User: A phenylalanine flanked by leucines and charged residues marks this helical site on ribosomal protein uS3 from Encephalitozoon cuniculi.

Target: MSSDQVLERFMKNGLMNAELKEFFEKALVNEGFSTMELRMQETPIKIILKVAKPHEAIGEKKFRLRQFQHLAAQRLEVPDESVEIVVEKVHEKGLCALIQANFIREKILGGVQYRRAVNMALKTARHAKAQGCQIIVSGKLKGQRAKSVKFQDGVLIHSGDAVKDYINTGYATVETKQGVIGIQVRIMLPYDPEGVLGPNYPLPDRITILEPSEIQ

Starting minibinder: HHLSLAEQYKKELGKRVRRRVIKRFIRRYERRLRRLRRRKRRVGGGEEGERIQRAIRLVQRILKILRRFLREVDQ

Predicted structure:
Amino acid sequence: MSSDQVLERFMKNGLMNAELKEFFEKALVNEGFSTMELRMQETPIKIILKVAKPHEAIGEKKFRLRQFQHLAAQRLEVPDESVEIVVEKVHEKGLCALIQANFIREKILGGVQYRRAVNMALKTARHAKAQGCQIIVSGKLKGQRAKSVKFQDGVLIHSGDAVKDYINTGYATVETKQGVIGIQVRIMLPYDPEGVLGPNYPLPDRITILEPSEIQ
Amino acid sequence: HHLSLAEQYKKELGKRVRRRVIKRFIRRYERRLRRLRRRKRRVGGGEEGERIQRAIRLVQRILKILRRFLREVDQ
Repeated sequence: MSSDQVLERFMKNGLMNAELKEFFEKALVNEGFSTMELRMQETPIKIILKVAKPHEAIGEKKFRLRQFQHLAAQRLEVPDESVEIVVEKVHEKGLCALIQANFIREKILGGVQYRRAVNMALKTARHAKAQGCQIIVSGKLKGQRAKSVKFQDGVLIHSGDAVKDYINTGYATVETKQGVIGIQVRIMLPYDPEGVLGPNYPLPDRITILEPSEIQ
Repeated sequence: HHLSLAEQYKKELGKRVRRRVIKRFIRRYERRLRRLRRRKRRVGGGEEGERIQRAIRLVQRILKILRRFLREVDQ
């Protein structure tokens, strides 16, 4: 296989991953979709879905799960039996940025002031032991003029290789009568030696790590 | 409620979605290429400069592949 053919296959796999993630994110919003991992190197191919309400995602007698399996297999162009979907429970919703973004979305749609909804999410992340949480809300918040408001609790790293492991990011949008409101949630995960709630390696002294992101 | 799962799949994973995802990847790699070119100008030659130049060539190959994929979706 030529180097260009290997690169092409790698890019195709990345695109399939992104397509399936968008599908599950929309299909499982009410079940509290958090993340998807696609493991194409395993036999059978594994799709790991982390959701808040796994029983609802699986459905009665695994009916919904089998539908998801069939559709994923069609996109991956493999037989149904070559795909295995594993649904795992999210135990700490306060560390899942996408769940918190969608929580804020639902509160705003329900008439709650955006500042209050954000503060609830910040409190939830703090109780979950996040090292920090940043929430940015943008759009027509108090009038006709669009603006962006940033809320932050605790500390976040902004650059370095550790960002990919420590920072959980989620986005949501709210369609209101006045326009679209955008929500970005970023949560800095705790150090966890067992690797369950966060990375299993510590960060060096924070003074060195907090240098500006313009280095990247 | 609403669409069957098959209809929702077609809506979310059809040609329009595929085109959108490819365009998003292209924009990502175009930004990375611009960043790499700025770094190359600052660093110049040497081992670091050669590493950056190899990365630039890789990103250019990726963009060529992605732009071909985009044309193929439109056909």

Expert: Every structure and binding effect here comes from computation, not experiment. Each variant is compared with the template, the best design so far.

User: Binder Leu58, Arg61 and Ile62 touch target Leu7; Arg61 also pairs with target Asp4. Should I prioritize L58T, R61Y and I62A?

Expert: No, predicted binding falls. Tyr61 loses the salt bridge, and the smaller side chains only graze Leu7. Either loss could matter.

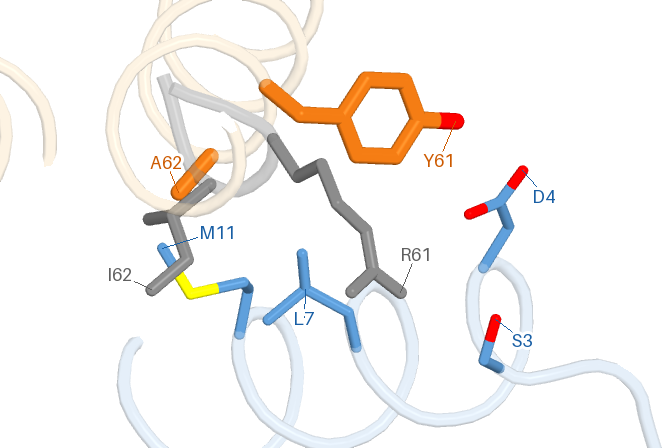
R61Y and I62A near target Asp4, Leu7 and Met11, with old side chains gray, new ones orange and target residues blue. Each close-up shows one of several predicted models, with close polar atoms joined by dashes; the discussion ignores those that don't recur across predictions.

User: Binder Lys10 has no steady partner, Ile65 touches target Leu7 and Glu8, and Phe69 covers target Glu8, Met11, Lys12 and Leu15. What is the net effect of K10L, I65L and F69Y?

Expert: Essentially none is predicted. Leu10 reaches target Phe23, Phe68 and Leu71, but the pose shifts and binder Leu5 loses its contacts, perhaps cancelling the gain.

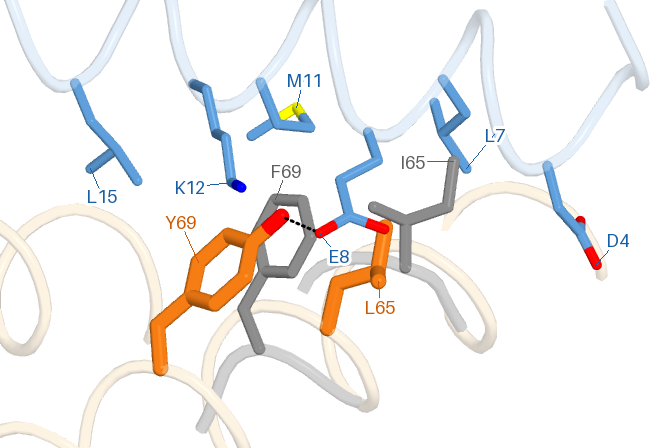
F69Y and I65L near target Leu7, Glu8 and Leu15.

User: Binder Arg18 pairs with target Glu19. How does R18M with I65L alter the interaction?

Expert: The modelled interaction is diminished. Met18 touches target Leu15 and Glu19 in a shifted pose; the missing salt bridge may contribute.

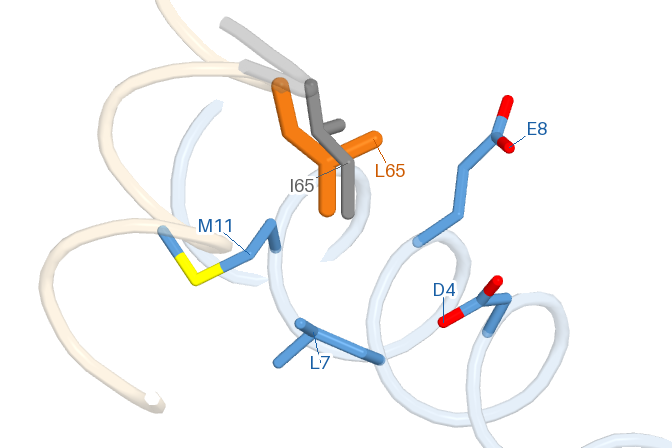
I65L near target Leu7 and Glu8.

User: Binder Arg20 pairs with target Glu22, and Phe25 covers target Met11, Gly14, Leu15 and Ala18. Should I prioritize R20A, F25W and R61Y?

Expert: No, expected binding falls. The pose shifts, Trp25 misses Met11, and salt bridges to target Glu22 and Asp4 disappear, all plausible costs.

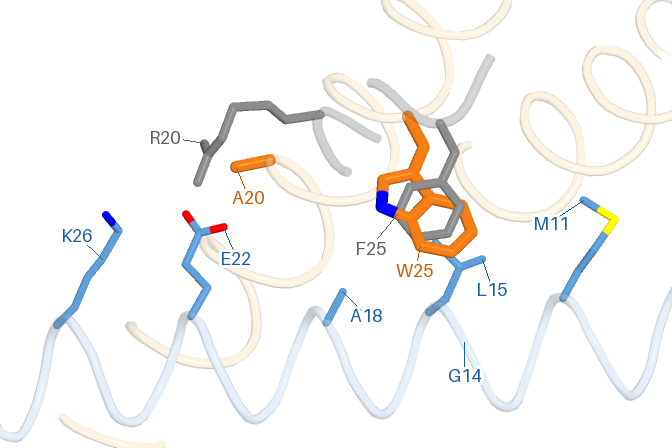
F25W and R20A near target Leu15, Ala18 and Glu22.

User: Binder Leu3 makes no lasting contact. What is the net effect of L3M with K10L and I65L?

Expert: Predicted binding is about the same. Met3 finds target Phe63 and Leu10 settles against target Phe23, Phe68 and Leu71, but binder Leu5 disengages, suggesting another even trade.

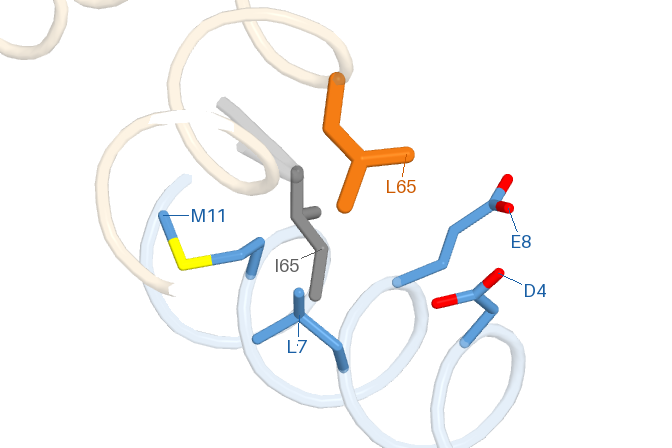
I65L beside target Leu7, Glu8 and Met11.

User: Binder Ala6 also lacks a steady partner. How does A6S with F69Y alter the interaction?

Expert: It weakens in the prediction. Ser6 only brushes the target, while Tyr69 loses target Glu8 and Met11, a possible cause.

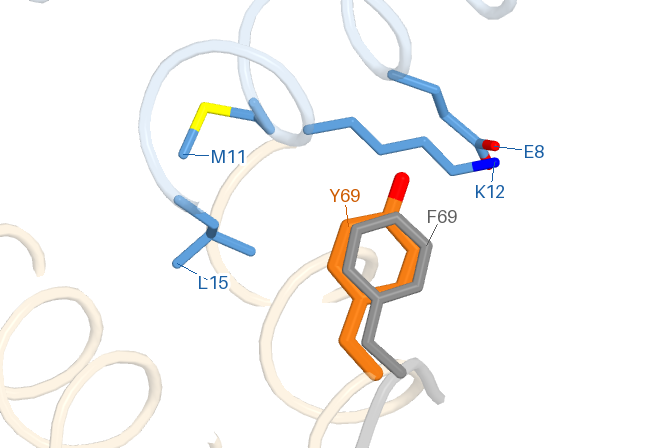
F69Y near target Glu8, Met11, Lys12 and Leu15.

User: Binder Gln8 rests on target Phe23 and Ala27. Should I prioritize Q8E with F25N?

Expert: No, computed binding falls. Glu8 disengages and Asn25 only grazes target Leu15. A small polar amide probably replaces the ring poorly on this nonpolar surface.

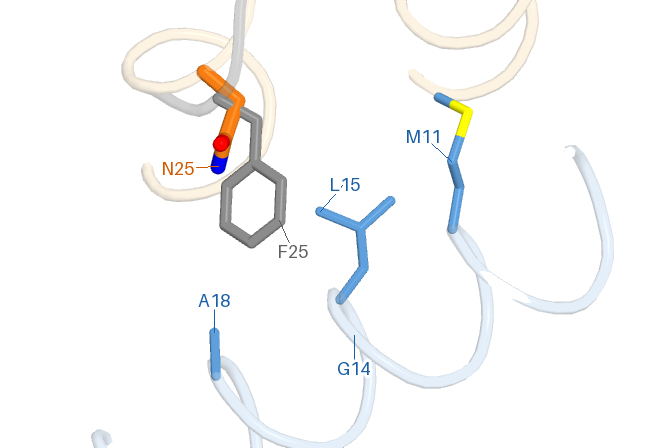
F25N near target Met11, Gly14, Leu15 and Ala18.

User: Binder Leu5 lies against target Gln67, Phe68 and Leu71. What is the net effect of L5P, Q8R and I62A?

Expert: A predicted loss. Pro5 keeps only Gln67, Arg8 finds no partner, and Ala62 loses target Leu7. Reduced packing is a likely cause, and proline may also disturb the helix.

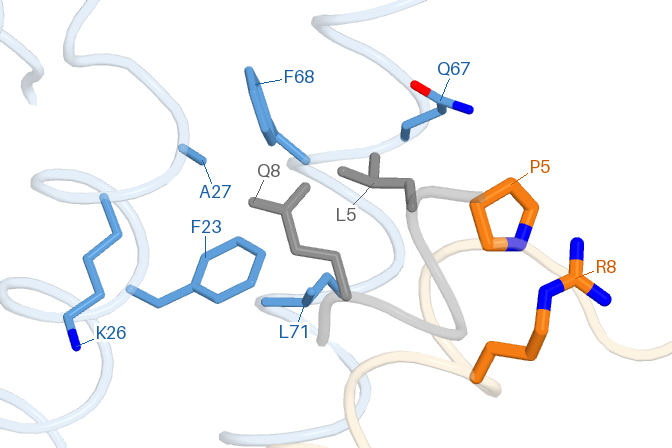
L5P and Q8R near target Phe23, Gln67 and Leu71.

User: Binder Arg24 pairs with target Glu22. How does R24H with F69K alter the interaction?

Expert: The modelled interaction is greatly diminished. His24 loses the salt bridge. Lys69 gains one with target Glu8 but gives up target Met11 and Lys12, so the new charge pair apparently cannot cover the combined losses.

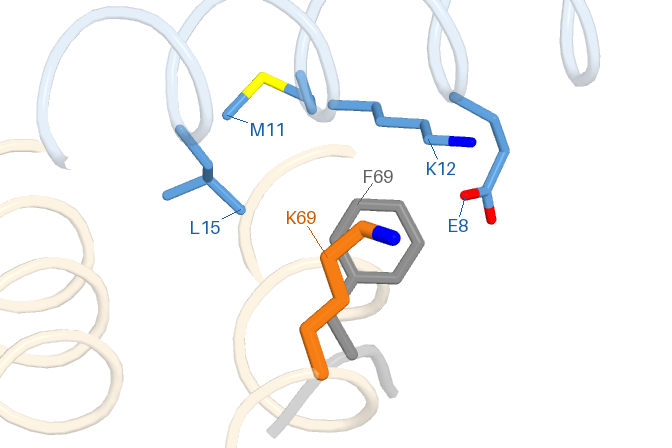
F69K near target Glu8, Met11, Lys12 and Leu15.

User: Binder Glu12 touches target Phe23 and pairs with Lys26. Should I prioritize L5T, E12L and F25M?

Expert: No particular reason; predicted binding holds level. Leu12 covers target Phe23, Lys26 and Ala27, possibly offsetting the sparser contacts of Thr5 and Met25.

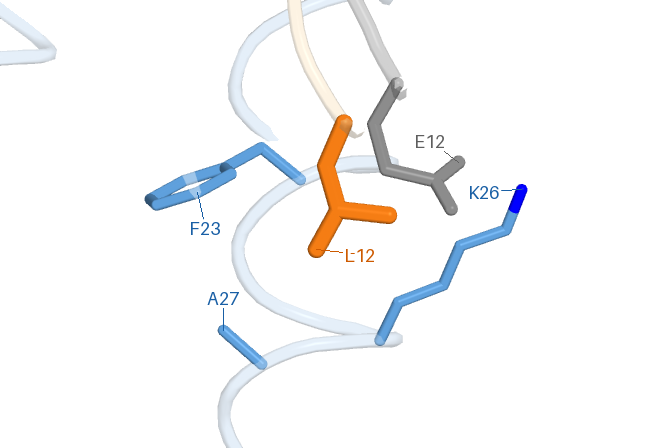
E12L near target Phe23, Lys26 and Ala27.

User: Binder Ala6, Lys10 and Lys11 all lack steady contacts. What is the net effect of A6S, K10L and K11Q?

Expert: A slight predicted gain, making this the template. The pose shifts: Leu10 takes over target Phe68 and Leu71 from binder Leu5 and reaches Phe23, while Gln11 touches Leu71. Earlier K10L variants are neutral, so the accompanying swaps probably matter.

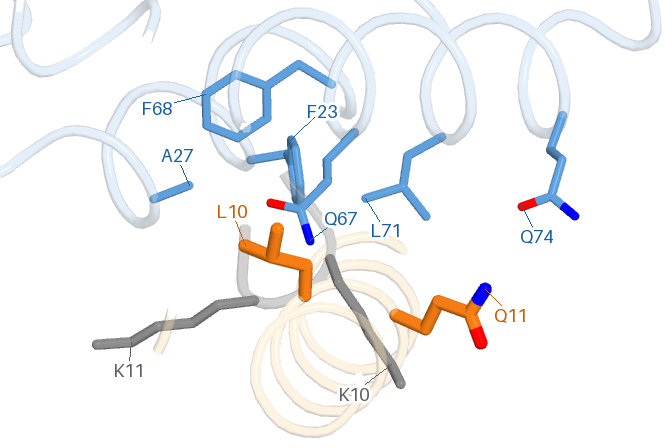
K10L and K11Q near target Phe23, Phe68 and Leu71, with the old binder laid onto the new pose.

User: Binder Leu13 now touches target Phe23, Lys26 and Ala27, Arg18 still pairs with target Glu19, and Val21 touches target Ala18. How do L13I, R18K and V21N alter the interaction?

Expert: They leave it about unaltered in the prediction. Asn21 hydrogen-bonds to target Glu22, yet Ile13 and binder Leu10 disengage and Lys18 forms no salt bridge. The contacts don't explain this tolerance.

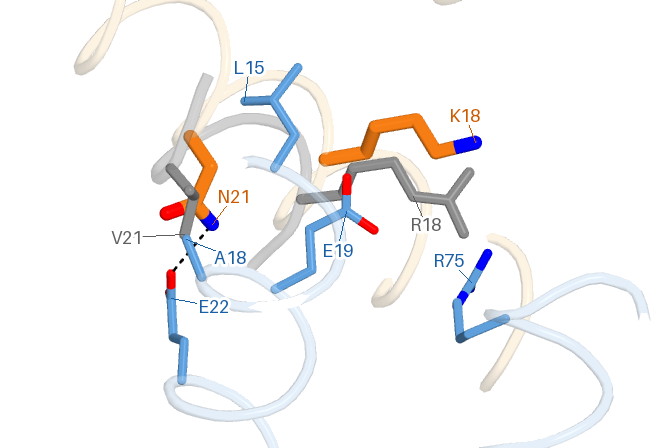
V21N and R18K near target Ala18, Glu19 and Glu22.

User: Binder Val17 touches target Glu19, Glu22 and Phe23, beside the salt bridges of binder Arg18 and Arg20. Should I prioritize V17N, R18L and R20H?

Expert: No, expected binding falls. The binder adopts a different pose, with Asn17 hydrogen-bonding to the backbone of target Lys26 and Ala27. Both salt bridges vanish, suggesting that together they help position the helix.

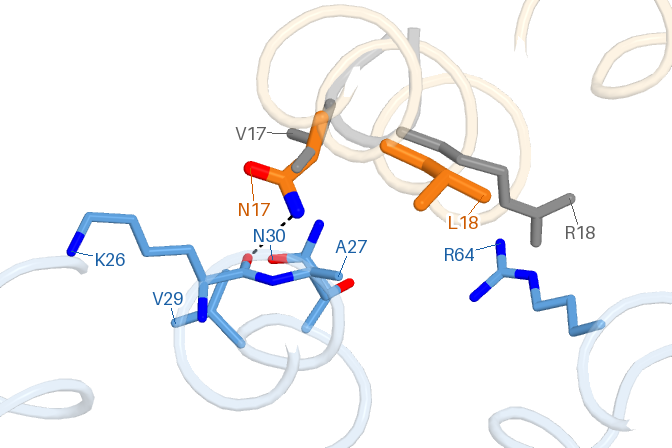
V17N and R18L near target Lys26, Ala27 and Arg64, with the old binder laid onto the new pose.

User: Binder Val21 touches target Ala18, Tyr29 meets target Met11, and Ile62 spans target Leu7 and Met11. What is the net effect of V21A, Y29M and I62T?

Expert: A large predicted loss. Ala21 only skims target Leu15, Met29 disengages and Thr62 loses Leu7. Thinning the nonpolar packing on both helices probably explains it.

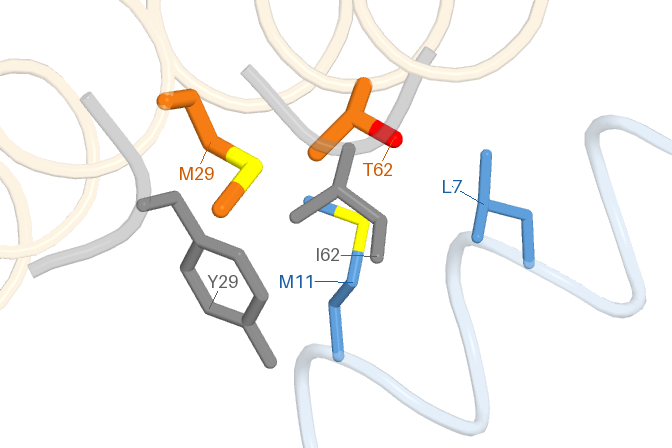
I62T and Y29M near target Leu7 and Met11.

User: Binder His2 has no steady partner, and binder Gly14 scarcely reaches target Glu19 and Phe23. How do H2D, G14F and V17R alter the interaction?

Expert: The modelled interaction is slightly enhanced, and this becomes the template. Phe14 nestles among target Glu19, Leu20, Phe23, Leu71 and Arg75, plausibly filling space glycine leaves empty. Arg17 pairs with target Glu22 in place of binder Arg20, while Asp2 stays free. No swap's share is isolated.

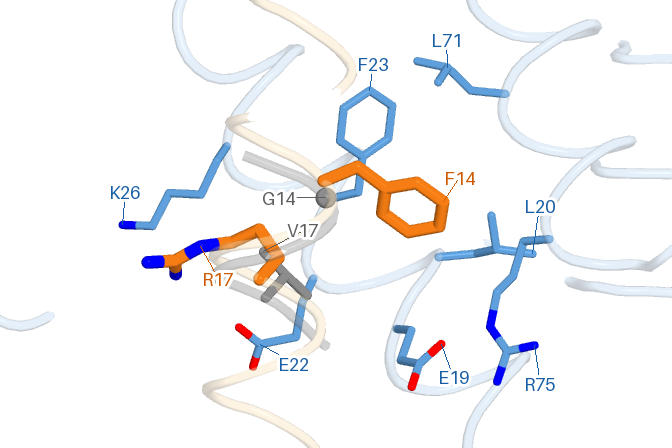
V17R and G14F near target Leu20, Glu22, Phe23 and Leu71.

User: Binder Arg17 pairs with target Glu22 and lies against Phe23 and Lys26. Should I prioritize R17V with I65L?

Expert: Yes, predicted binding rises, and both swaps enter the template. Val17 touches target Glu19, Glu22 and Phe23, and binder Arg20 regains its salt bridge. Removing a positive charge beside Lys26 may help, though Arg20 now sits near it. Leu65 keeps isoleucine's partners but could also contribute.

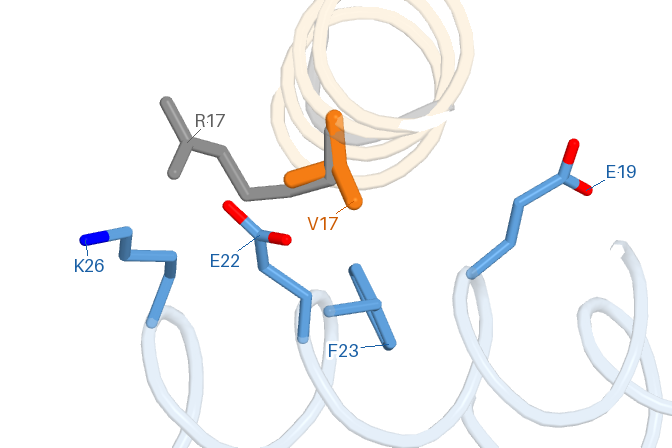
R17V near target Glu19, Glu22, Phe23 and Lys26.

User: Binder Leu3 now touches target Phe63, and Phe69 covers target Glu8, Lys12 and Leu15. What is the net effect of L3M, V17I and F69Y?

Expert: No net effect is predicted, so the template stays. Met3 keeps Phe63, Ile17 loses target Glu19, and Tyr69 adds a hydrogen bond to Glu8. These conservative swaps seem to preserve most of the packing.

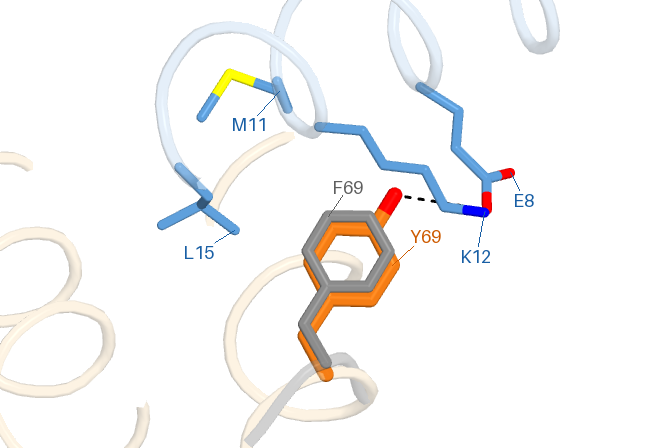
F69Y beside target Glu8, Lys12 and Leu15.

User: Which design is best overall?

Expert: The one carrying H2D, A6S, K10L, K11Q, G14F and I65L. Its predicted binding is far better than the start's, and its interface is modelled with confidence.

Final sequence: HDLSLSEQYLQELFKRVRRRVIKRFIRRYERRLRRLRRRKRRVGGGEEGERIQRAIRLVQRILKLLRRFLREVDQ

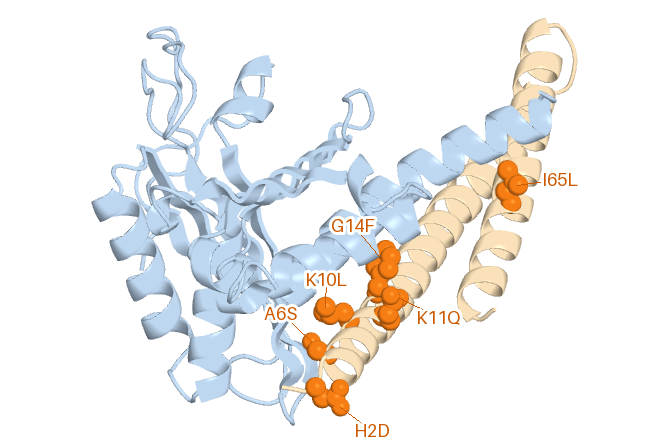
The final complex, with the target pale blue, the binder pale orange and changed side chains as orange spheres.

User: What does this target want from a binder?

Expert: The predictions favor nonpolar cover over two patches. Around target Phe23 and Leu71, that means an aromatic ring at binder position 14, leucines at 10 and 13, and a compact branched side chain at 17. Along target Leu7, Met11, Leu15 and Ala18, it means substantial hydrophobic side chains at binder 25, 29, 58, 62, 65 and 69. Binder arginines 18, 20, 24, 61 and 68 complement the neighboring acids, target Glu19, Glu22, Asp4 and Glu8.

The predictions disfavor shrinking several packing residues at once, removing multiple salt bridges, or putting asparagine at binder 25 or lysine at 69. Since every variant combines swaps, these preferences for single positions remain inferences.